Q: The target is a transcriptional regulatory protein from Roseobacteraceae, possibly just one domain of it: MRTVAEVDEDVVGRKLFPASIGIFAARDYLDRMLPKAGPKGQGLQWIGYGPVTQLLERVRNSPYPEARIRHSIPDPEMHMHLARAGAGMAILPGWAADVFPELQRVPGTTLDESRSIWVLLHSDLRRVRRVRVFVDYLCAALLERRAAFIGT

The starting design is a 69-residue minibinder: HFDLAEELAKGQIAQAIKDNKSGSLSSVEVILSIFADLFDEDDEESKEKTLEEAIRAIKKIMFLDIYSN

Predicted starting complex, target first:
């Protein structure tokens, strides 16, 4: 499974649904910090990860471009843990608040649905019947459950 | 990493296929084969179990993809 804007023509694939990304923070963090924040997010914090061009672009295009980027956490699961603990705002999958009740989407932000999930098979695997049968079953089940992957 | 769910959760499946590099597909293809081998289309309990594990892995893949590209 992968999120992409486009797919190589030589790959056999099926487009399923958007892979949502959102901006989330702990409710407790927002309750404490959002009333004190400046109009461009001054006083709020972003939880940063490694050398990430995409993070900088998303921060710049958000309602909170002047919130300071804190930490440099390369581990995605530690990113989630810090957000849940109230360390600041994080860029997380659109389903984050549906799974973790202490999180909510940061006010003024929307889900980014610009990328979609694809199921892709290399031609060698496509020739294996058990793989084809499983992948067909999996794709049907994912489409039935699309709302749980898109989030709110 | 060695956890089967973690390996499947990595965004390497889609990235390797997009890059069309067979060497970068090997661990991901093994993980797909493992789920396919566990899948018994004639046993509804086995099908549900395998499906649940695959769905969990896919949510992990979505999570990891944020940091890949």
């Amino acid at each position: 499974m992968r999120t992409v804007a486009e797919v190589d023509e030589d790959v056999v694939g099926r487009k399923l649904f958007p892979a949502s990304i959102g901006i989330f923070a702990a409710r407790d963090y927002l309750d404490r910090m959002l009333p004190k924040a400046g109009p461009k997010g001054q006083g709020l914090q972003w939880i940063g990860y490694g050398p990430v061009t995409q993070l900088l672009e998303r921060v710049r295009n958000s309602p909170y471009p002047e919130a300071r980027i804190r930490h440099s956490i390369p581990d995605p699961e530690m990113h989630m843990h810090l957000a849940r603990a109230g360390a600041g705002m994080a860029i997380l999958p659109g389903w984050a608040a549906d799974v973790f009740p202490e999180l909510q989407r940061v006010p003024g932000t929307t889900l980014d649905e610009s990328r979609s999930i694809w199921v892709l098979l290399h031609s060698d695997l496509r020739r294996v019947r058990r793989v084809r049968v499983f992948v067909d079953y999996l794709c049907a089940a994912l489409l039935e459950r699309r709302a749980a992957f898109i989030g709110t | 990493h060695f956890d089967l769910a973690e390996e499947l959760a990595k965004g390497q499946i889609a990235q390797a296929i997009k890059d069309n590099k067979s060497g970068s597909l090997s661990s991901v293809e093994v993980i797909l084969s493992i789920f396919a081998d566990l899948f018994d289309e004639d046993d509804e309990e086995s099908k549900e179990k395998t499906l649940e594990e695959a769905i969990r892995a896919i949510k992990k893949i979505m999570f990891l993809d944020i940091y890949s590209n």

How does it sit?

A: Its third helix runs from target Y137 and L138 past F149 and W95 to P76 and P93, while its second helix covers target F134. Binder D37 and E41 form salt bridges with target R130 and R129. All structures and outcomes here are computed, not measured, with each effect judged by comparing predicted interfaces.

Q: What does L32I do in the second helix?

A: The modelled interface is essentially unchanged. Leucine only grazes target L121, and the isoleucine variant has no reliable pose to compare.

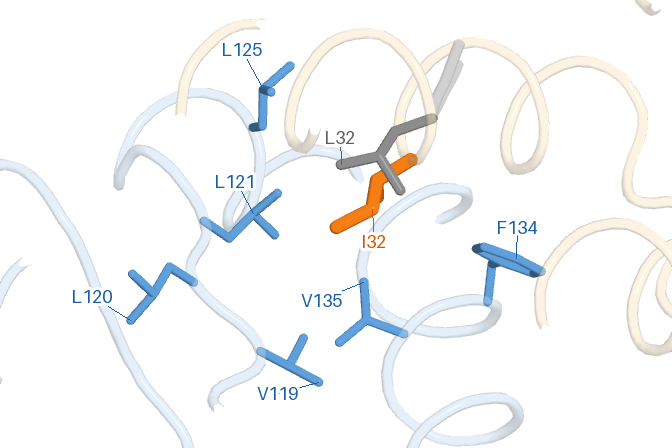
L32I near target L121 and F134, with the old side chain gray, the new one orange and target residues blue. Only one of the repeated predictions is pictured each time, with dashes for its possible hydrogen bonds; a bond that most other predictions lack is treated as absent in the text.

Q: And L51M, in the third helix?

A: It scores level with the start. Leucine lies against target Y137, L138 and A141. Methionine is also hydrophobic, which may explain the tolerance, though its placement is uncertain.

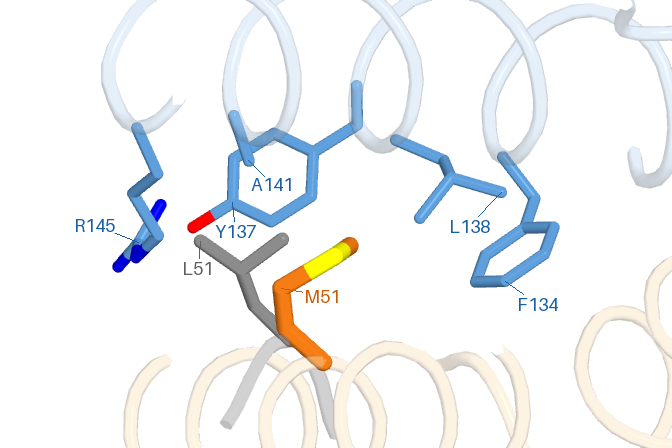
L51M beside target Y137, L138 and A141.

Q: What about Y67I, near the C-terminus?

A: Predicted binding barely moves. Tyrosine touches target Y49, P76 and H79 and hydrogen-bonds to the backbone of I91, whereas isoleucine keeps only Y49. Elsewhere two packing contacts go, but binder E29 gains a hydrogen bond to target H122, perhaps compensating.

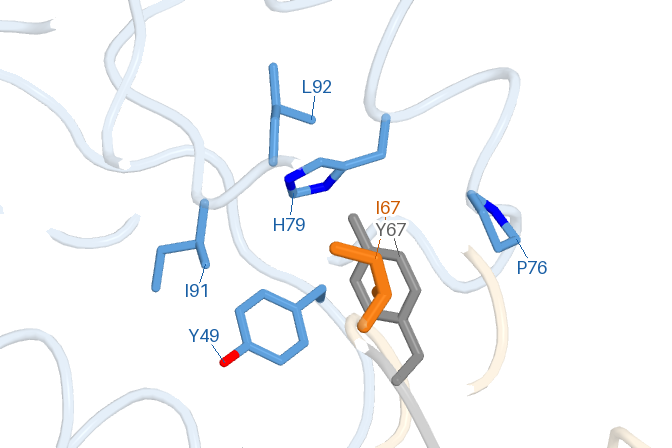
Y67I with target Y49, P76, H79 and I91.

Q: Does K18E, a charge reversal in the first strand, matter?

A: It makes no appreciable difference to the modelled interaction. Lysine has no consistent target contact to lose here, and the variant cannot be placed with confidence.

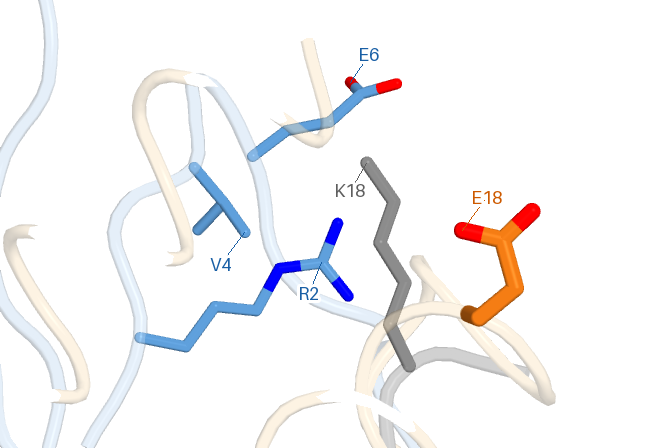
K18E laid onto the earlier pose, near target R2, V4 and E6.

Q: What about K59E, in the third helix?

A: That variant is a poorer predicted binder, so the start remains the working design. Lysine rests on target W95 and F149. A long, positive side chain probably suits those aromatic rings better than glutamate, although no dependable pose shows this.

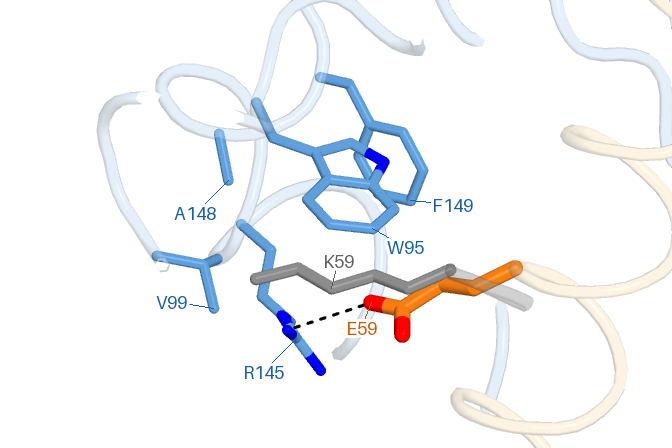
K59E beside target W95 and F149.

Q: How does the loop mutation N20D fare?

A: The modelled interface improves, and this becomes the working design. Neither residue steadily touches the target. Binder L32 gains contact with target F134, while binder L51 loses target Y137 and L138, and binder I55 loses target R145. These changes do not explain the gain.

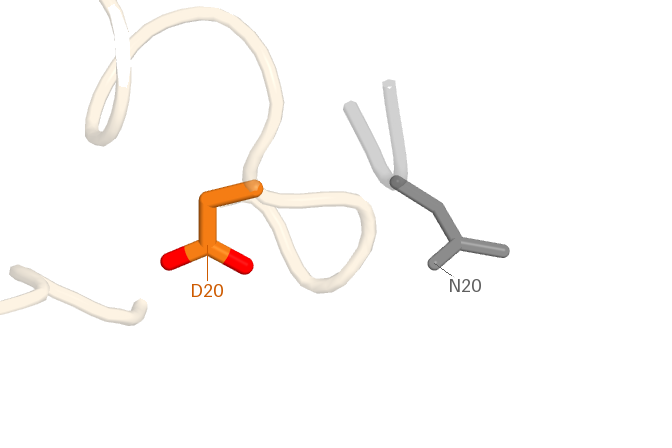
N20D with the old binder laid onto the new pose and no target residue close enough to draw.

Q: What happens on adding E29D, in another loop?

A: It ties with the working design. Glutamate brushes target L120 and H122, and the shorter aspartate also skims L121 and L125. Both keep the same charge and only a light touch.

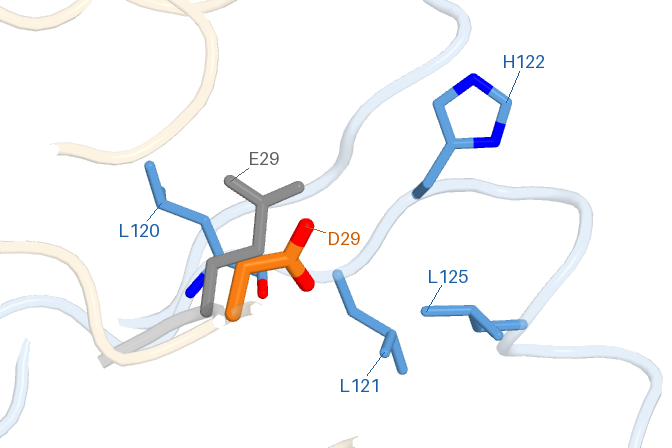
E29D near target L120, L121, H122 and L125.

Q: And I66W, late in the third helix?

A: The modelled interaction gets weaker. Isoleucine nestles among target I21, Y49, L92 and P93. Tryptophan may be the wrong size and shape for that pocket, but its pose is unresolved.

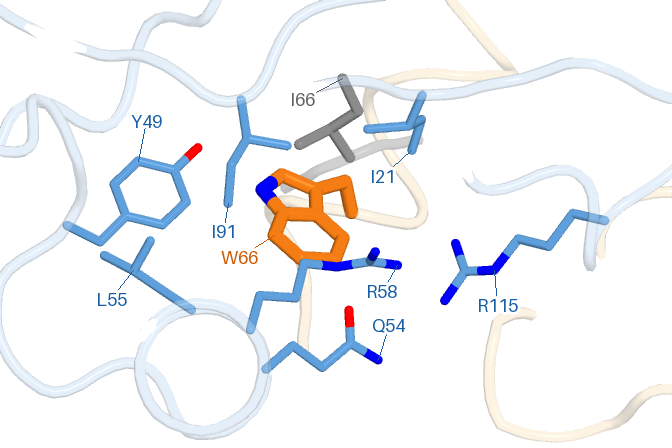
I66W with target I21, Y49 and I91.

Q: What does E48V do, early in that helix?

A: It scores below the working design. Glutamate makes only glancing contact with target Y137, and the variant has no trustworthy pose, so contacts offer little explanation. Valine's low helix propensity might contribute.

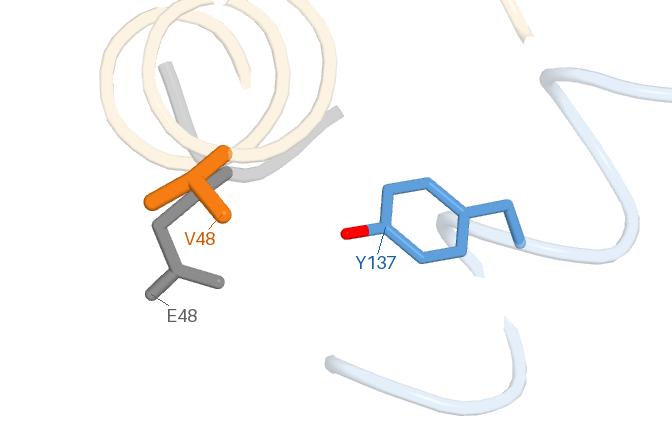
E48V next to target Y137.

Q: What if position 66 takes leucine, I66L?

A: The modelled interface deteriorates. Leucine keeps target I21, L92 and P93 but trades Y49 for I91, while binder L51 regains target Y137. With tryptophan also losing ground, the pocket seems to prefer isoleucine's particular shape.

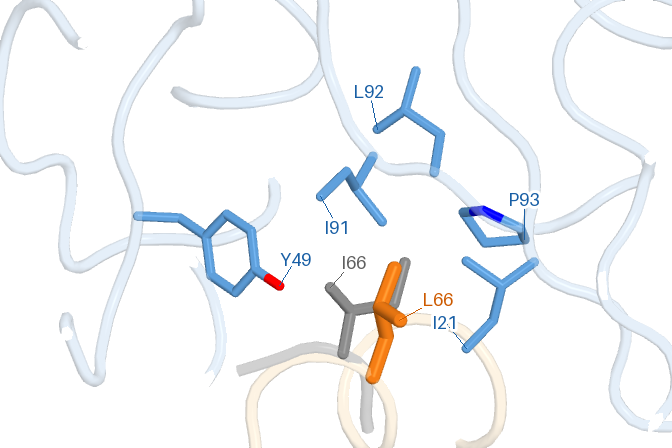
I66L among target I21, Y49, I91, L92 and P93.

Q: How about M62K, one helical turn earlier?

A: It is a much poorer predicted binder. Methionine fills a nonpolar patch formed by target A19, W95, I117 and F149. Burying a charge there would probably be costly, and no convincing pose emerges.

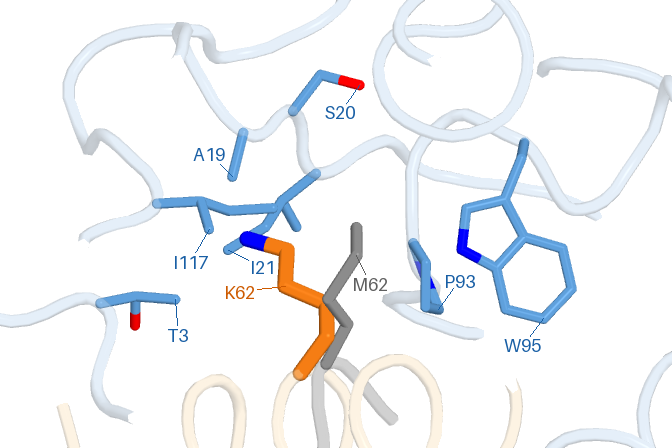
M62K with target A19, W95 and I117.

Q: And I55D, midway along the same helix?

A: The modelled interaction gets stronger, and the mutation is carried forward with N20D. Isoleucine touches target F149, and aspartate keeps that contact while adding a salt bridge to target R145, a plausible source of the gain. The pose also shifts, bringing binder L51 against target L142 and binder I58 against target F17, while binder A36 leaves target V131.

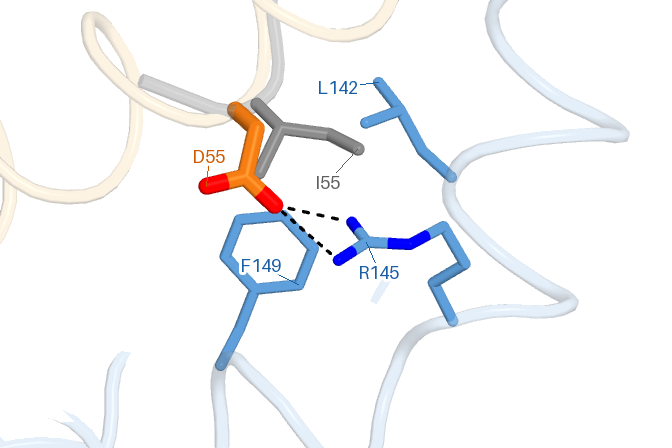
I55D beside target L142, R145 and F149.

Q: What does F63L do on that background?

A: Predicted binding holds steady. Phenylalanine contacts target P76, M80, P93 and W95. In a shifted pose, leucine keeps both prolines and picks up target E77 in place of the others, and binder L8 reaches target L125. A ring seems optional here.

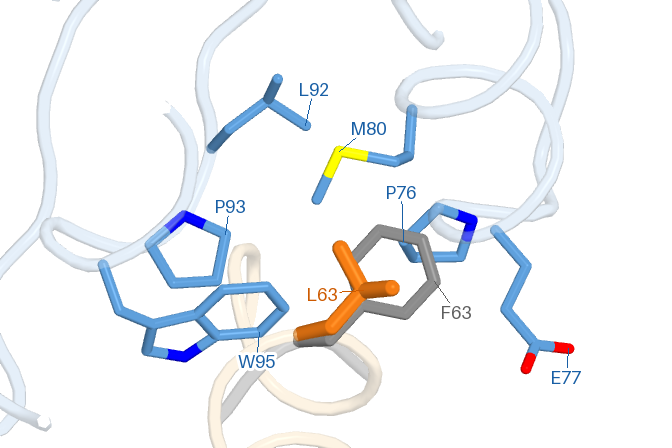
F63L with target P76, E77, M80, P93 and W95.

Q: What about trimming a loop residue with V28A?

A: It scores about the same. Valine only skirts target I117 and W118, and alanine has no lasting contact, so little is given up. The pose moves, and binder F63 parts from target W95.

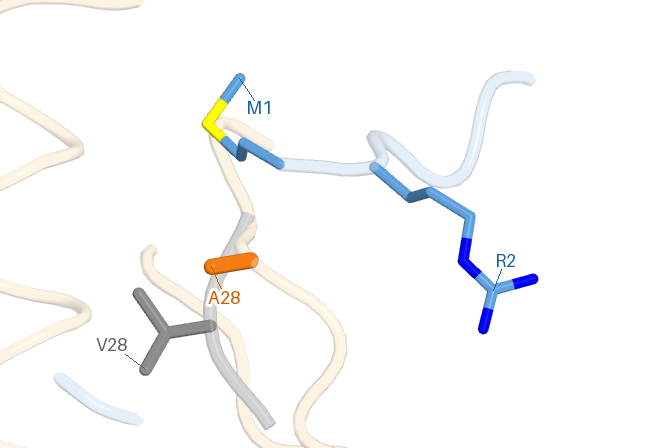
V28A with the old binder laid onto the new pose, near target M1 and R2.

Q: How does K59E fare with N20D and I55D present?

A: The modelled interface deteriorates sharply. Lysine again lies on target W95 and F149, and glutamate again yields no reliable pose. Repulsion from binder D55, one turn away, could add to the penalty.

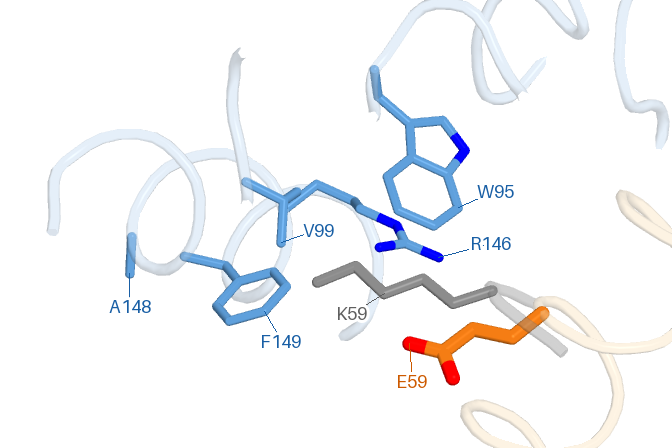
K59E near target W95, V99 and F149.

Q: And A14V, in the first strand?

A: It is a far better predicted binder and becomes the working design. Alanine has no steady contact, whereas valine's backbone hydrogen-bonds to that of target L120. Valine favors strands, so it may help the binder pair with the target's sheet. As the pose shifts, binder L8 meets target V11 and L121, and binder I13 meets target F134, though binder M62 loses target I117.

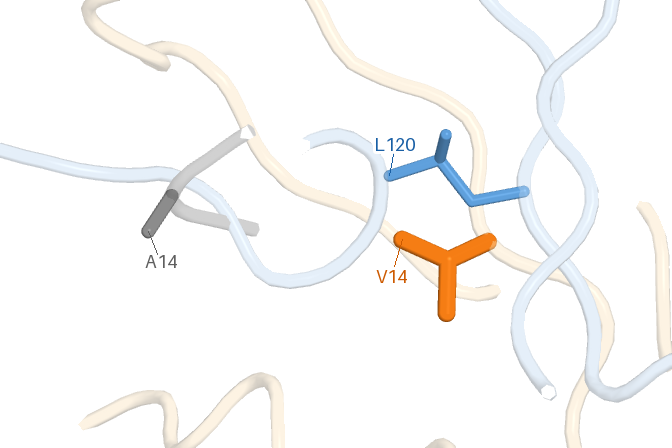
A14V with the old binder laid onto the new pose, beside target L120.

Q: What does D65T do, in the third helix?

A: It scores far below the working design. Aspartate forms a salt bridge with target R115, which neutral threonine cannot replace. That loss is a likely cause, though the variant's pose is uncertain.

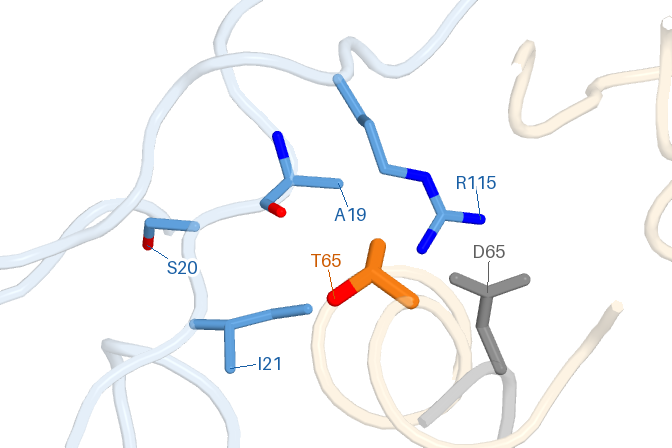
D65T laid onto the earlier pose, near target I21 and R115.

Q: Which design comes out best overall?

A: A14V+N20D+I55D, which scores far above the start and has a confidently predicted interface: HFDLAEELAKGQIVQAIKDDKSGSLSSVEVILSIFADLFDEDDEESKEKTLEEADRAIKKIMFLDIYSN

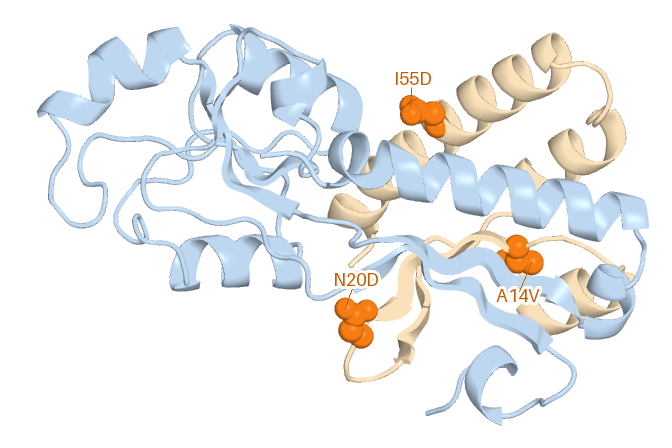
The final complex, with the target pale blue, the binder pale orange and side chains that differ from the start as orange spheres.

Q: What does this target want from a binder?

A: The predictions favor a strand paired with the target's sheet, alongside helices covering its hydrophobic surface. In the best design, binder V14, A16, K18 and D20 make backbone hydrogen bonds to target L120, W118, S116 and S114, with strand-forming valine preferred over alanine at 14.

On the third helix, they favor methionine at 62 and lysine at 59 against target W95 and F149, and isoleucine at 66 in the pocket by target I21 and P93. Aspartates at 55 and 65 suit target R145 and R115. Binder F35 and F39 cover target F134, and binder D37 and E41 pair with target R130 and R129, though these positions are untested.

Binder positions 28, 29, 32, 51, 63 and 67 tolerate the replacements tried on earlier backgrounds. The predictions argue against lysine at 62, glutamate at 59, leucine or tryptophan at 66, valine at 48, and giving up the negative charge at 65.